Target: TipAS antibiotic-recognition domain-containing protein, from Eubacteriales.

Target sequence: MQAAHLEKRAERYLKLSRLAKETLSNLEGGNQMDKKDLFEGFDYEKMMEEQKQYEAEVKERWGNTEAYKESMTKTSKYTREDWERINEIQMKNLKDLCDLYRAKVSHDDPRVQEVVDSSRKFISDNFYECSLEALSGLGRMYVADNRFAAYYEKFAPGLASYYNNAIQYYCINKATP

Starting minibinder: MSDSDSDDRRIRLRFGNREFNLFLAALADLYKRLEKSDDEEEREKIEAEIRIAEELMIDFLESVF

Computed backbone of the complex, before any changes:
Amino acid sequence: MQAAHLEKRAERYLKLSRLAKETLSNLEGGNQMDKKDLFEGFDYEKMMEEQKQYEAEVKERWGNTEAYKESMTKTSKYTREDWERINEIQMKNLKDLCDLYRAKVSHDDPRVQEVVDSSRKFISDNFYECSLEALSGLGRMYVADNRFAAYYEKFAPGLASYYNNAIQYYCINKATP
Amino acid sequence: MSDSDSDDRRIRLRFGNREFNLFLAALADLYKRLEKSDDEEEREKIEAEIRIAEELMIDFLESVF
């Protein structure tokens, strides 16, 4: 392995270590995270390895679904830069939701509803067409299992329930003529 | 992968993973089918597959984030 290659890897590990320390400080101090710093920690090679780890199980169980076919068609063309952009969008949607929640904005407020709409479009644009029924089910999942809820609760206590309420309101209003 | 408190921060950094979104796609399809089904036996089979997808998604999150 060439010295320049080792130095590049060492620099990446130092960035990941610094990001982890900043993330911990933000949780303890309540600071908002800079989304640029978050994307500097993205490990494309590890993501590709993980995709292979689950690829066979997912194909065996759900390979016949339209969502699987659509997602594979889209993602097969994605570059490292595409995945970095996708992660940036996902984190922005989560940050916007958290900001509105911490500002005590009601889940039915147009600004919150726009975040839900953006999250649905994010899935549809990048992976598979996200129906209202699917989105409603995902919202219910976030509050039905404490393990899923725990991920949202790390960002703000009550966030999972808030997001689910926003999703259900969105789905009802989009379905009502 | 680790299940410590420090691992929780890494989860938010990896939401764009293809396999995670394929698990979401599977759940989306299963929830759609469940909402349209009136047959009790069919509903039970769909619910069982939802549990499998949820466990795989949780396993993925715990192993890679």
């Amino acid at each position: 392995m060439q010295a320049a290659h080792l130095e590049k890897r060492a620099e990446r590990y130092l960035k990941l270590s610094r990001l982890a320390k900043e993330t911990l400080s933000n949780l303890e101090g309540g600071n908002q995270m800079d989304k640029k710093d978050l994307f500097e920690g993205f490990d494309y090679e590890k993501m590709m390895e993980e995709q292979k780890q689950y690829e066979a199980e997912v194909k065996e169980r759900w390979g016949n679904t339209e969502a699987y076919k659509e997602s594979m068609t889209k993602t097969s063309k994605y570059t490292r830069e595409d995945w970095e952009r996708i992660n940036e969008i996902q984190m922005k949607n989560l940050k916007d939701l958290c900001d509105l929640y911490r500002a005590k904005v009601s889940h039915d407020d147009p600004r919150v509803q726009e975040v839900v709409d953006s999250s649905r479009k994010f899935i549809s644009d990048n992976f598979y067409e996200c129906s209202l029924e699917a989105l409603s089910g995902l919202g219910r999942m976030y509050v039905a299992d404490n393990r899923f809820a725990a991920y949202y609760e790390k960002f703000a206590p009550g966030l999972a329930s808030y997001y689910n309420n926003a999703i259900q309101y969105y789905c009802i209003n989009k379905a009502t003529p | 992968m680790s299940d410590s408190d420090s691992d929780d921060r890494r989860i938010r950094l990896r939401f764009g993973n293809r396999e995670f979104n394929l698990f979401l796609a599977a759940l989306a399809d299963l929830y759609k089918r469940l909402e349209k089904s009136d047959d009790e036996e069919e509903r039970e089979k769909i619910e069982a597959e939802i549990r499998i997808a949820e466990e795989l998604m949780i396993d993925f999150l715990e192993s890679v984030f």

All structures and outcomes here were computed, and none was checked by experiment.

## Step 1: E19D and M57S

With E19D and M57S, the binder was predicted to lose binding, so both were dropped. They shortened one side chain on each helix, but neither design could be placed reliably on the target, leaving no contacts to explain the result.

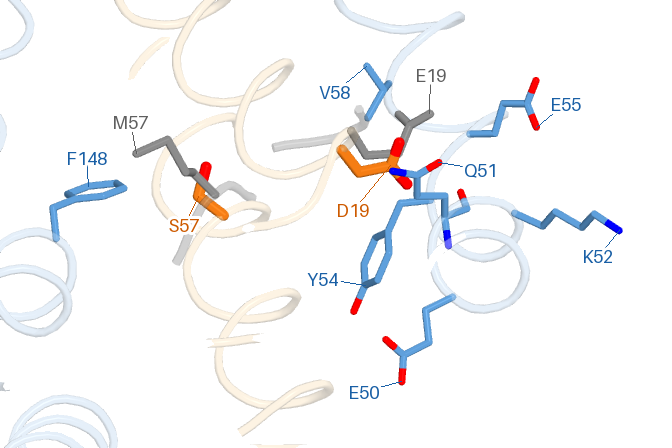
E19D and M57S, with old side chains in gray, new ones in orange and target residues, including Q51, E55 and F148, in blue. Dashes in these pictures mark polar contacts in a single prediction; a bond that most other predictions lack is treated as absent in the text.

## Step 2: E35K

With E35K, the target was expected to be held more weakly. This charge reversal on helix 1 left the binding mode unresolved, and the starting design stayed.

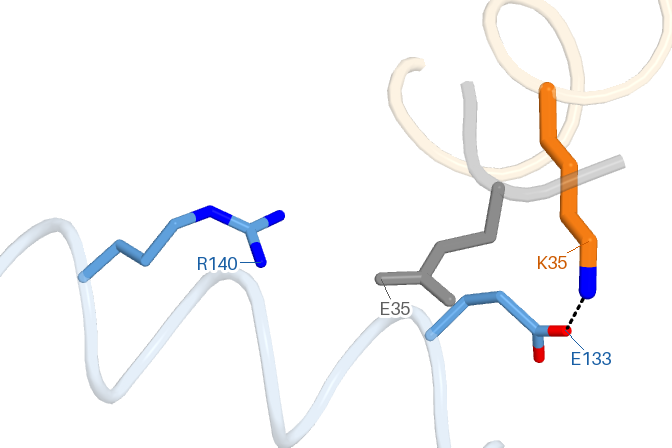
E35K with target E133 and R140.

## Step 3: F15Q and Y31F

F15Q and Y31F were expected to raise affinity, and both were kept. The binder now took a definite position, with Q15 grazing target M48 and Q51, and F31 against target A134, G137, L138 and M141. Removing a hydroxyl plausibly suited that nonpolar patch, though neither substitution was tested alone.

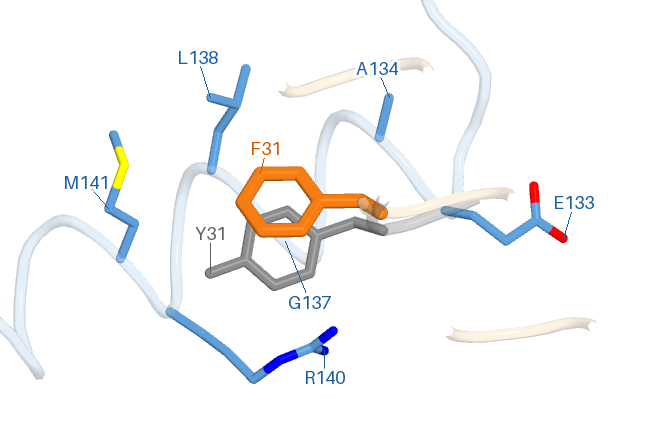
Y31F with target A134, G137, L138 and M141.

## Step 4: E19I

Taking on E19I gave a large predicted improvement in binding, and it was carried forward. Both side chains rested on target Q51 and E55, but the glutamate had put its negative charge beside that of E55. Isoleucine probably relieved the repulsion while preserving the packing.

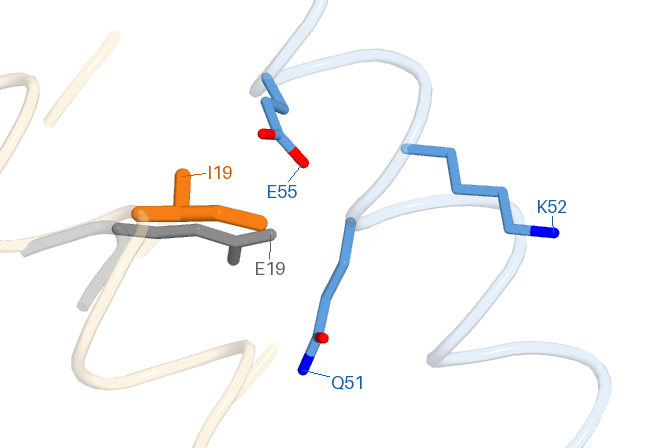
E19I with target Q51, K52 and E55.

## Step 5: Q15I and F31Y

With Q15I and F31Y, the modelled hold was weaker than that of the best design so far, and neither was kept. Binder I15 added target M48, but Y31 lost target M141, the binder shifted, and its R12 left target Y44 and M48. The restored hydroxyl may have suited the nonpolar patch poorly.

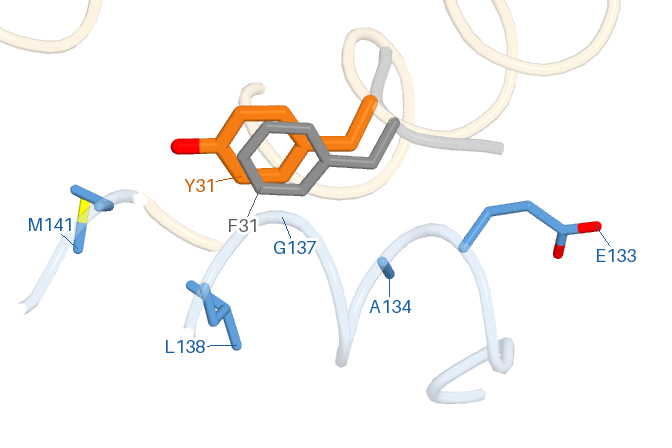
F31Y with target A134, G137, L138 and M141.

## Step 6: D29L and D59W

D29L and D59W were expected to lower affinity sharply and were discarded. Binder D29 had touched target T65, and D59 target Y54. With larger, hydrophobic side chains at both positions, no reliable complex emerged, so the cause remained unclear.

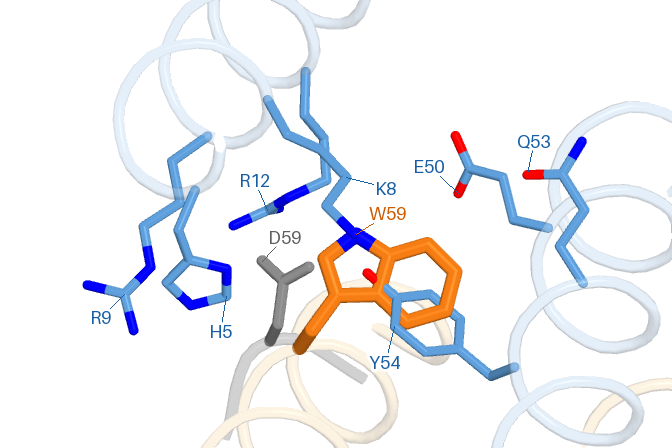
D59W, laid onto the earlier design's pose, with target R9, R12, E50 and Y54.

## Step 7: I19L and F23G

Taking on I19L and F23G left predicted binding about the same, and neither was kept. Glycine gave up the packing of binder F23 on target Y54 and V58. However, the binder shifted, bringing its L19, L56 and M57 against Y54 and adding backbone hydrogen bonds to it from positions 19 and 23, which may have compensated.

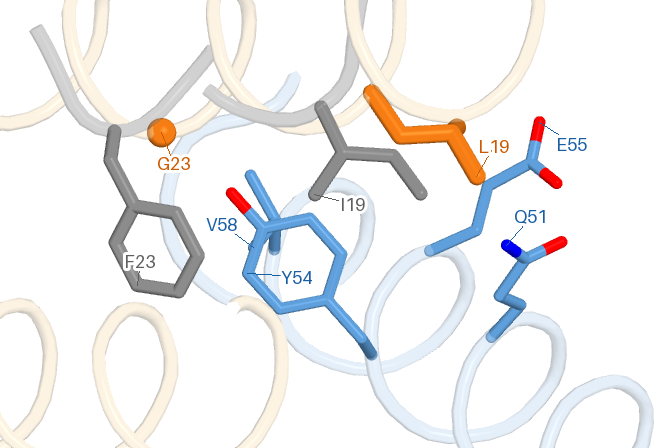
I19L and F23G with target Q51, Y54, E55 and V58.

## Step 8: E35A and E54S

With E35A and E54S, the target was predicted to be held about as tightly, so the best design so far stood. Binder A35 still touched target E133 but lost the salt bridge to R140, while S54 only brushed target M141 and F148. Neither glutamate appeared essential here.

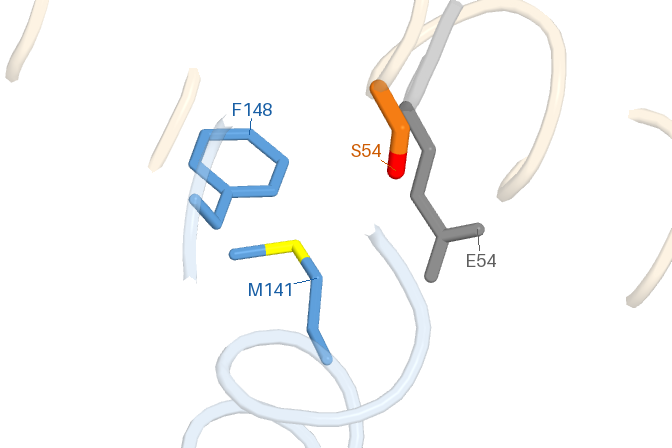
E54S with target M141 and F148.

## Step 9: R14K and E54S

R14K and E54S were expected to lower affinity and were dropped. Binder K14 lay against target W83 as arginine had, while S54 kept target F148 but lost M141. Because E54S had been tolerated in step 8, that lost packing did not fully explain the decline.

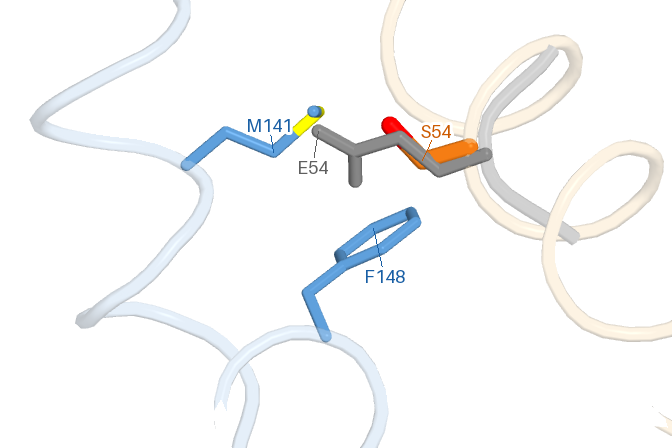
E54S beside target M141 and F148.

## Step 10: L22V and E49P

Taking on L22V and E49P caused a large predicted loss of binding, and both were rejected. Binder L22 had nestled among target Y68, S71 and M72, and E49 had hydrogen-bonded to target W62. The variant had no dependable placement. Proline may have disrupted helix 2, or valine may have been too short.

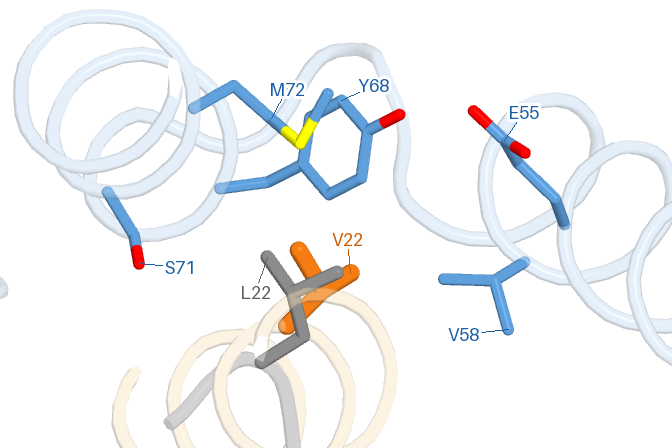
L22V with target Y68, S71 and M72.

## Step 11: E54S and L56F

With E54S and L56F, the computed hold on the target was far weaker, and neither was kept. Binder S54 again lost target M141, while F56 kept target E57 but traded W62 for Y54 and R61. The ring may have fitted poorly despite its new contacts, though its effect was not isolated.

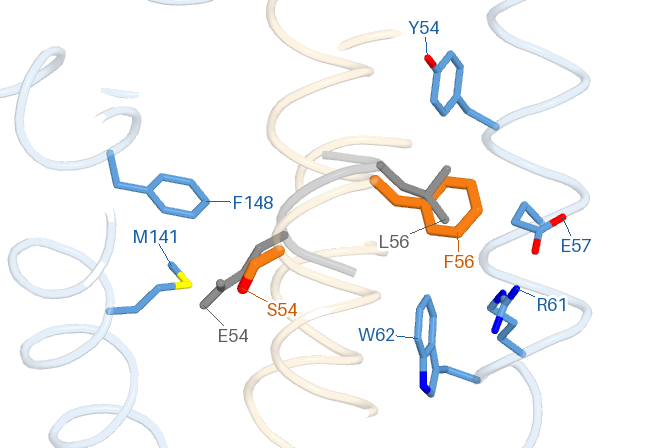
L56F and E54S with target Y54, E57, R61, W62, M141 and F148.

## Step 12: Q15R and R18F

Q15R and R18F were expected to reduce affinity and were set aside. The salt bridge to target E55 passed from binder position 18 to 15, and F18 lay against target M72, T75 and W83. Binder R14 also approached the like-charged target R80, and binder R12 and L22 lost packing, perhaps outweighing the gains.

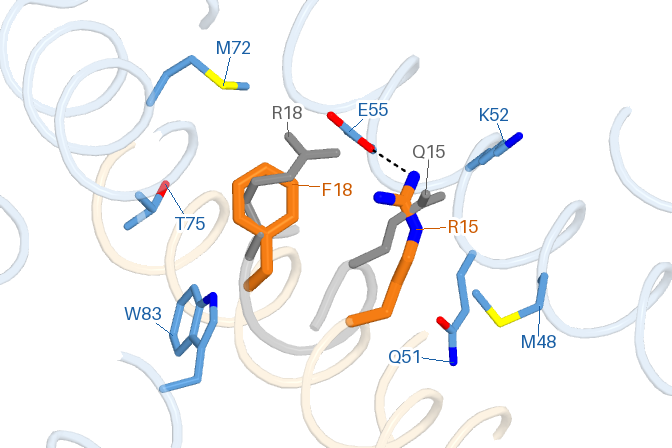
R18F and Q15R with target Q51, E55, M72, T75 and W83.

## Step 13: R18Y and M57W

Taking on R18Y and M57W brought a steep predicted loss of binding, so both were dropped. Binder Y18 added packing but replaced the salt bridge to target E55 with a hydrogen bond. W57 kept methionine's target partners, M141 and F148, while the binder shifted. Either the lost charge pairing or the extra bulk could have been responsible.

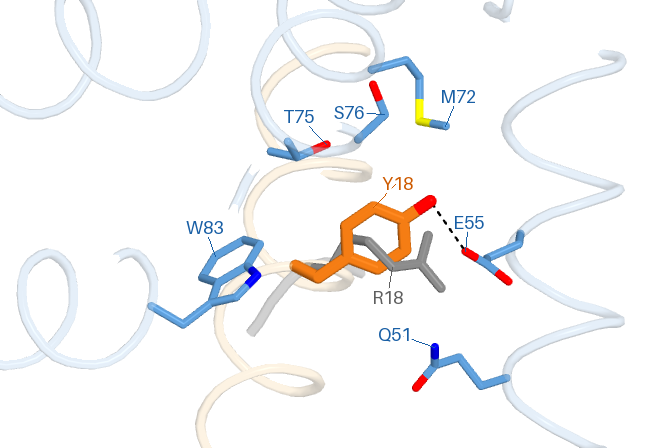
R18Y with target E55, M72, T75 and W83.

## Step 14: F60W and E62Q

With F60W and E62Q, the target was expected to be held less tightly, and neither was retained. Binder W60 kept target Y54 but lost Q51, while Q62 preserved a backbone hydrogen bond with target R12 and added packing there. Contacts elsewhere with target M48, S71 and W62 disappeared, possibly to accommodate the larger ring.

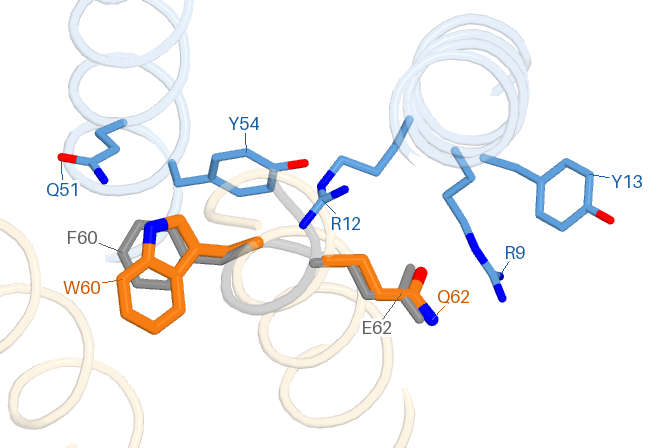
E62Q and F60W with target R12, Q51 and Y54.

## Step 15: R12Y and V64T

R12Y and V64T were expected to raise affinity, and both were kept. Binder Y12 retained target Y44, M47 and M48 and added Q51, whereas T64 left M47 and only skimmed Q51. Binder I11 also reached target M48, and Q15 hydrogen-bonded to the M48 backbone and touched target K52. An aromatic ring plausibly suited this largely nonpolar patch, but the gain belonged to the pair.

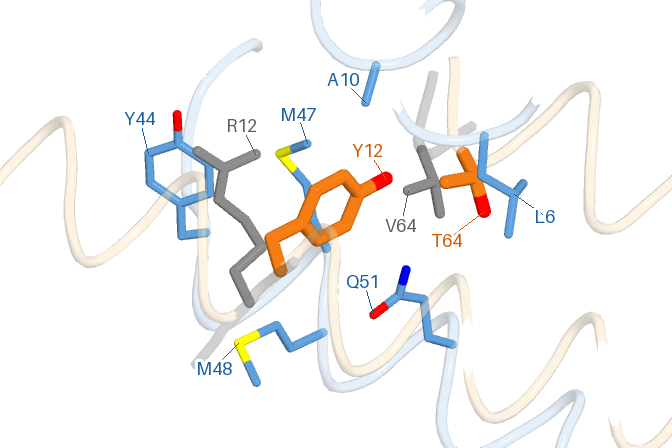
R12Y and V64T with target Y44, M47, M48 and Q51.

## Step 16: F31L

Taking on F31L produced a predicted loss of binding, so phenylalanine stayed. Leucine still touched target A134 and G137 but no longer reached L138 or M141. This lone substitution suggested that the patch needed the ring's reach as well as its hydrophobicity.

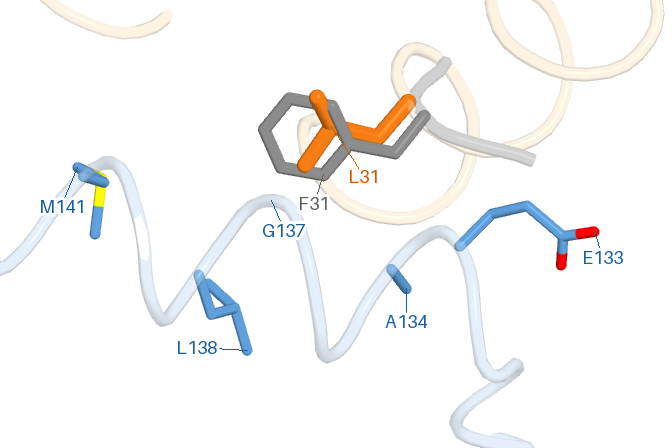
F31L with target A134, G137, L138 and M141.

## Step 17: R14K and I58A

With R14K and I58A, the modelled hold was about equally tight, and neither was adopted. Binder K14 kept target W83, and A58 still met target R147 and F148. Binder R18 lost target W83, perhaps offset by binder E55 moving away from the like-charged target D145.

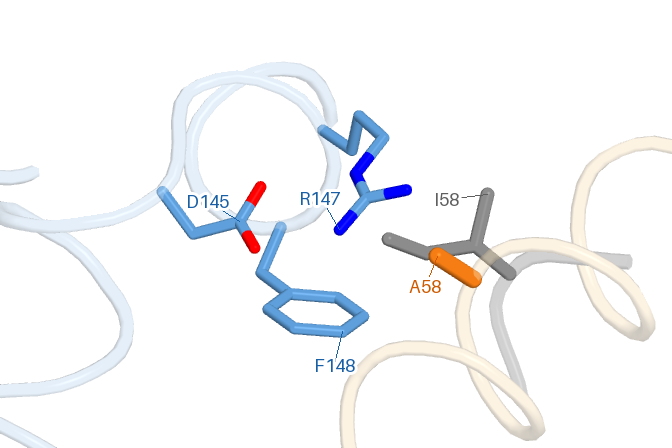
I58A with target D145, R147 and F148.

## Final design and what the predictions favored

The best design overall carried R12Y, F15Q, E19I, Y31F and V64T. It had a confidently modelled interface and was predicted to bind far better than the start.

Final sequence: MSDSDSDDRRIYLRQGNRIFNLFLAALADLFKRLEKSDDEEEREKIEAEIRIAEELMIDFLESTF

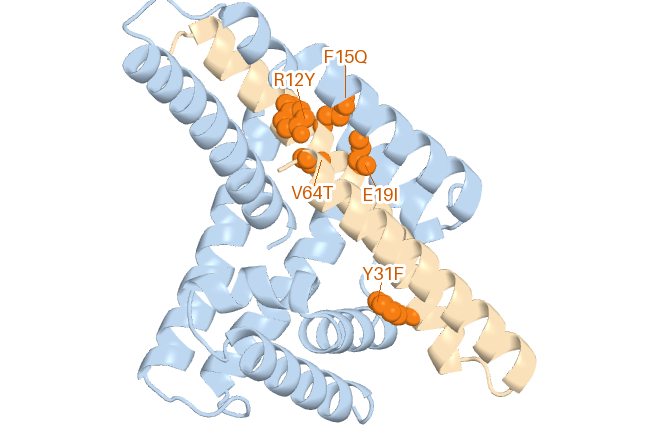
The final complex, with the target pale blue, the binder pale orange and side chains that differ from the start as orange spheres.

The predictions most clearly favored two features on binder helix 1: an uncharged, aliphatic residue at 19 beside target E55, and phenylalanine at 31 reaching target L138 and M141. Paired substitutions gave less direct support for tyrosine at 12 on target Y44, M47 and M48, and for a hydrogen-bonding glutamine at 15. They likewise favored keeping binder R18 paired with target E55, and binder L22 against target Y68 and M72.

On helix 2, the predictions favored retaining L56 and F60 near target Y54, and M57 on target M141 and F148. Every pair that put a larger aromatic residue on this helix fared worse, even when it added contacts, whereas smaller residues at 35 and 58 were tolerated in the pairs tried. The features to avoid were a negative charge at 19, leucine at 31 and, more tentatively, a hydroxyl at 31, an aromatic residue at 18, and proline or added bulk in helix 2.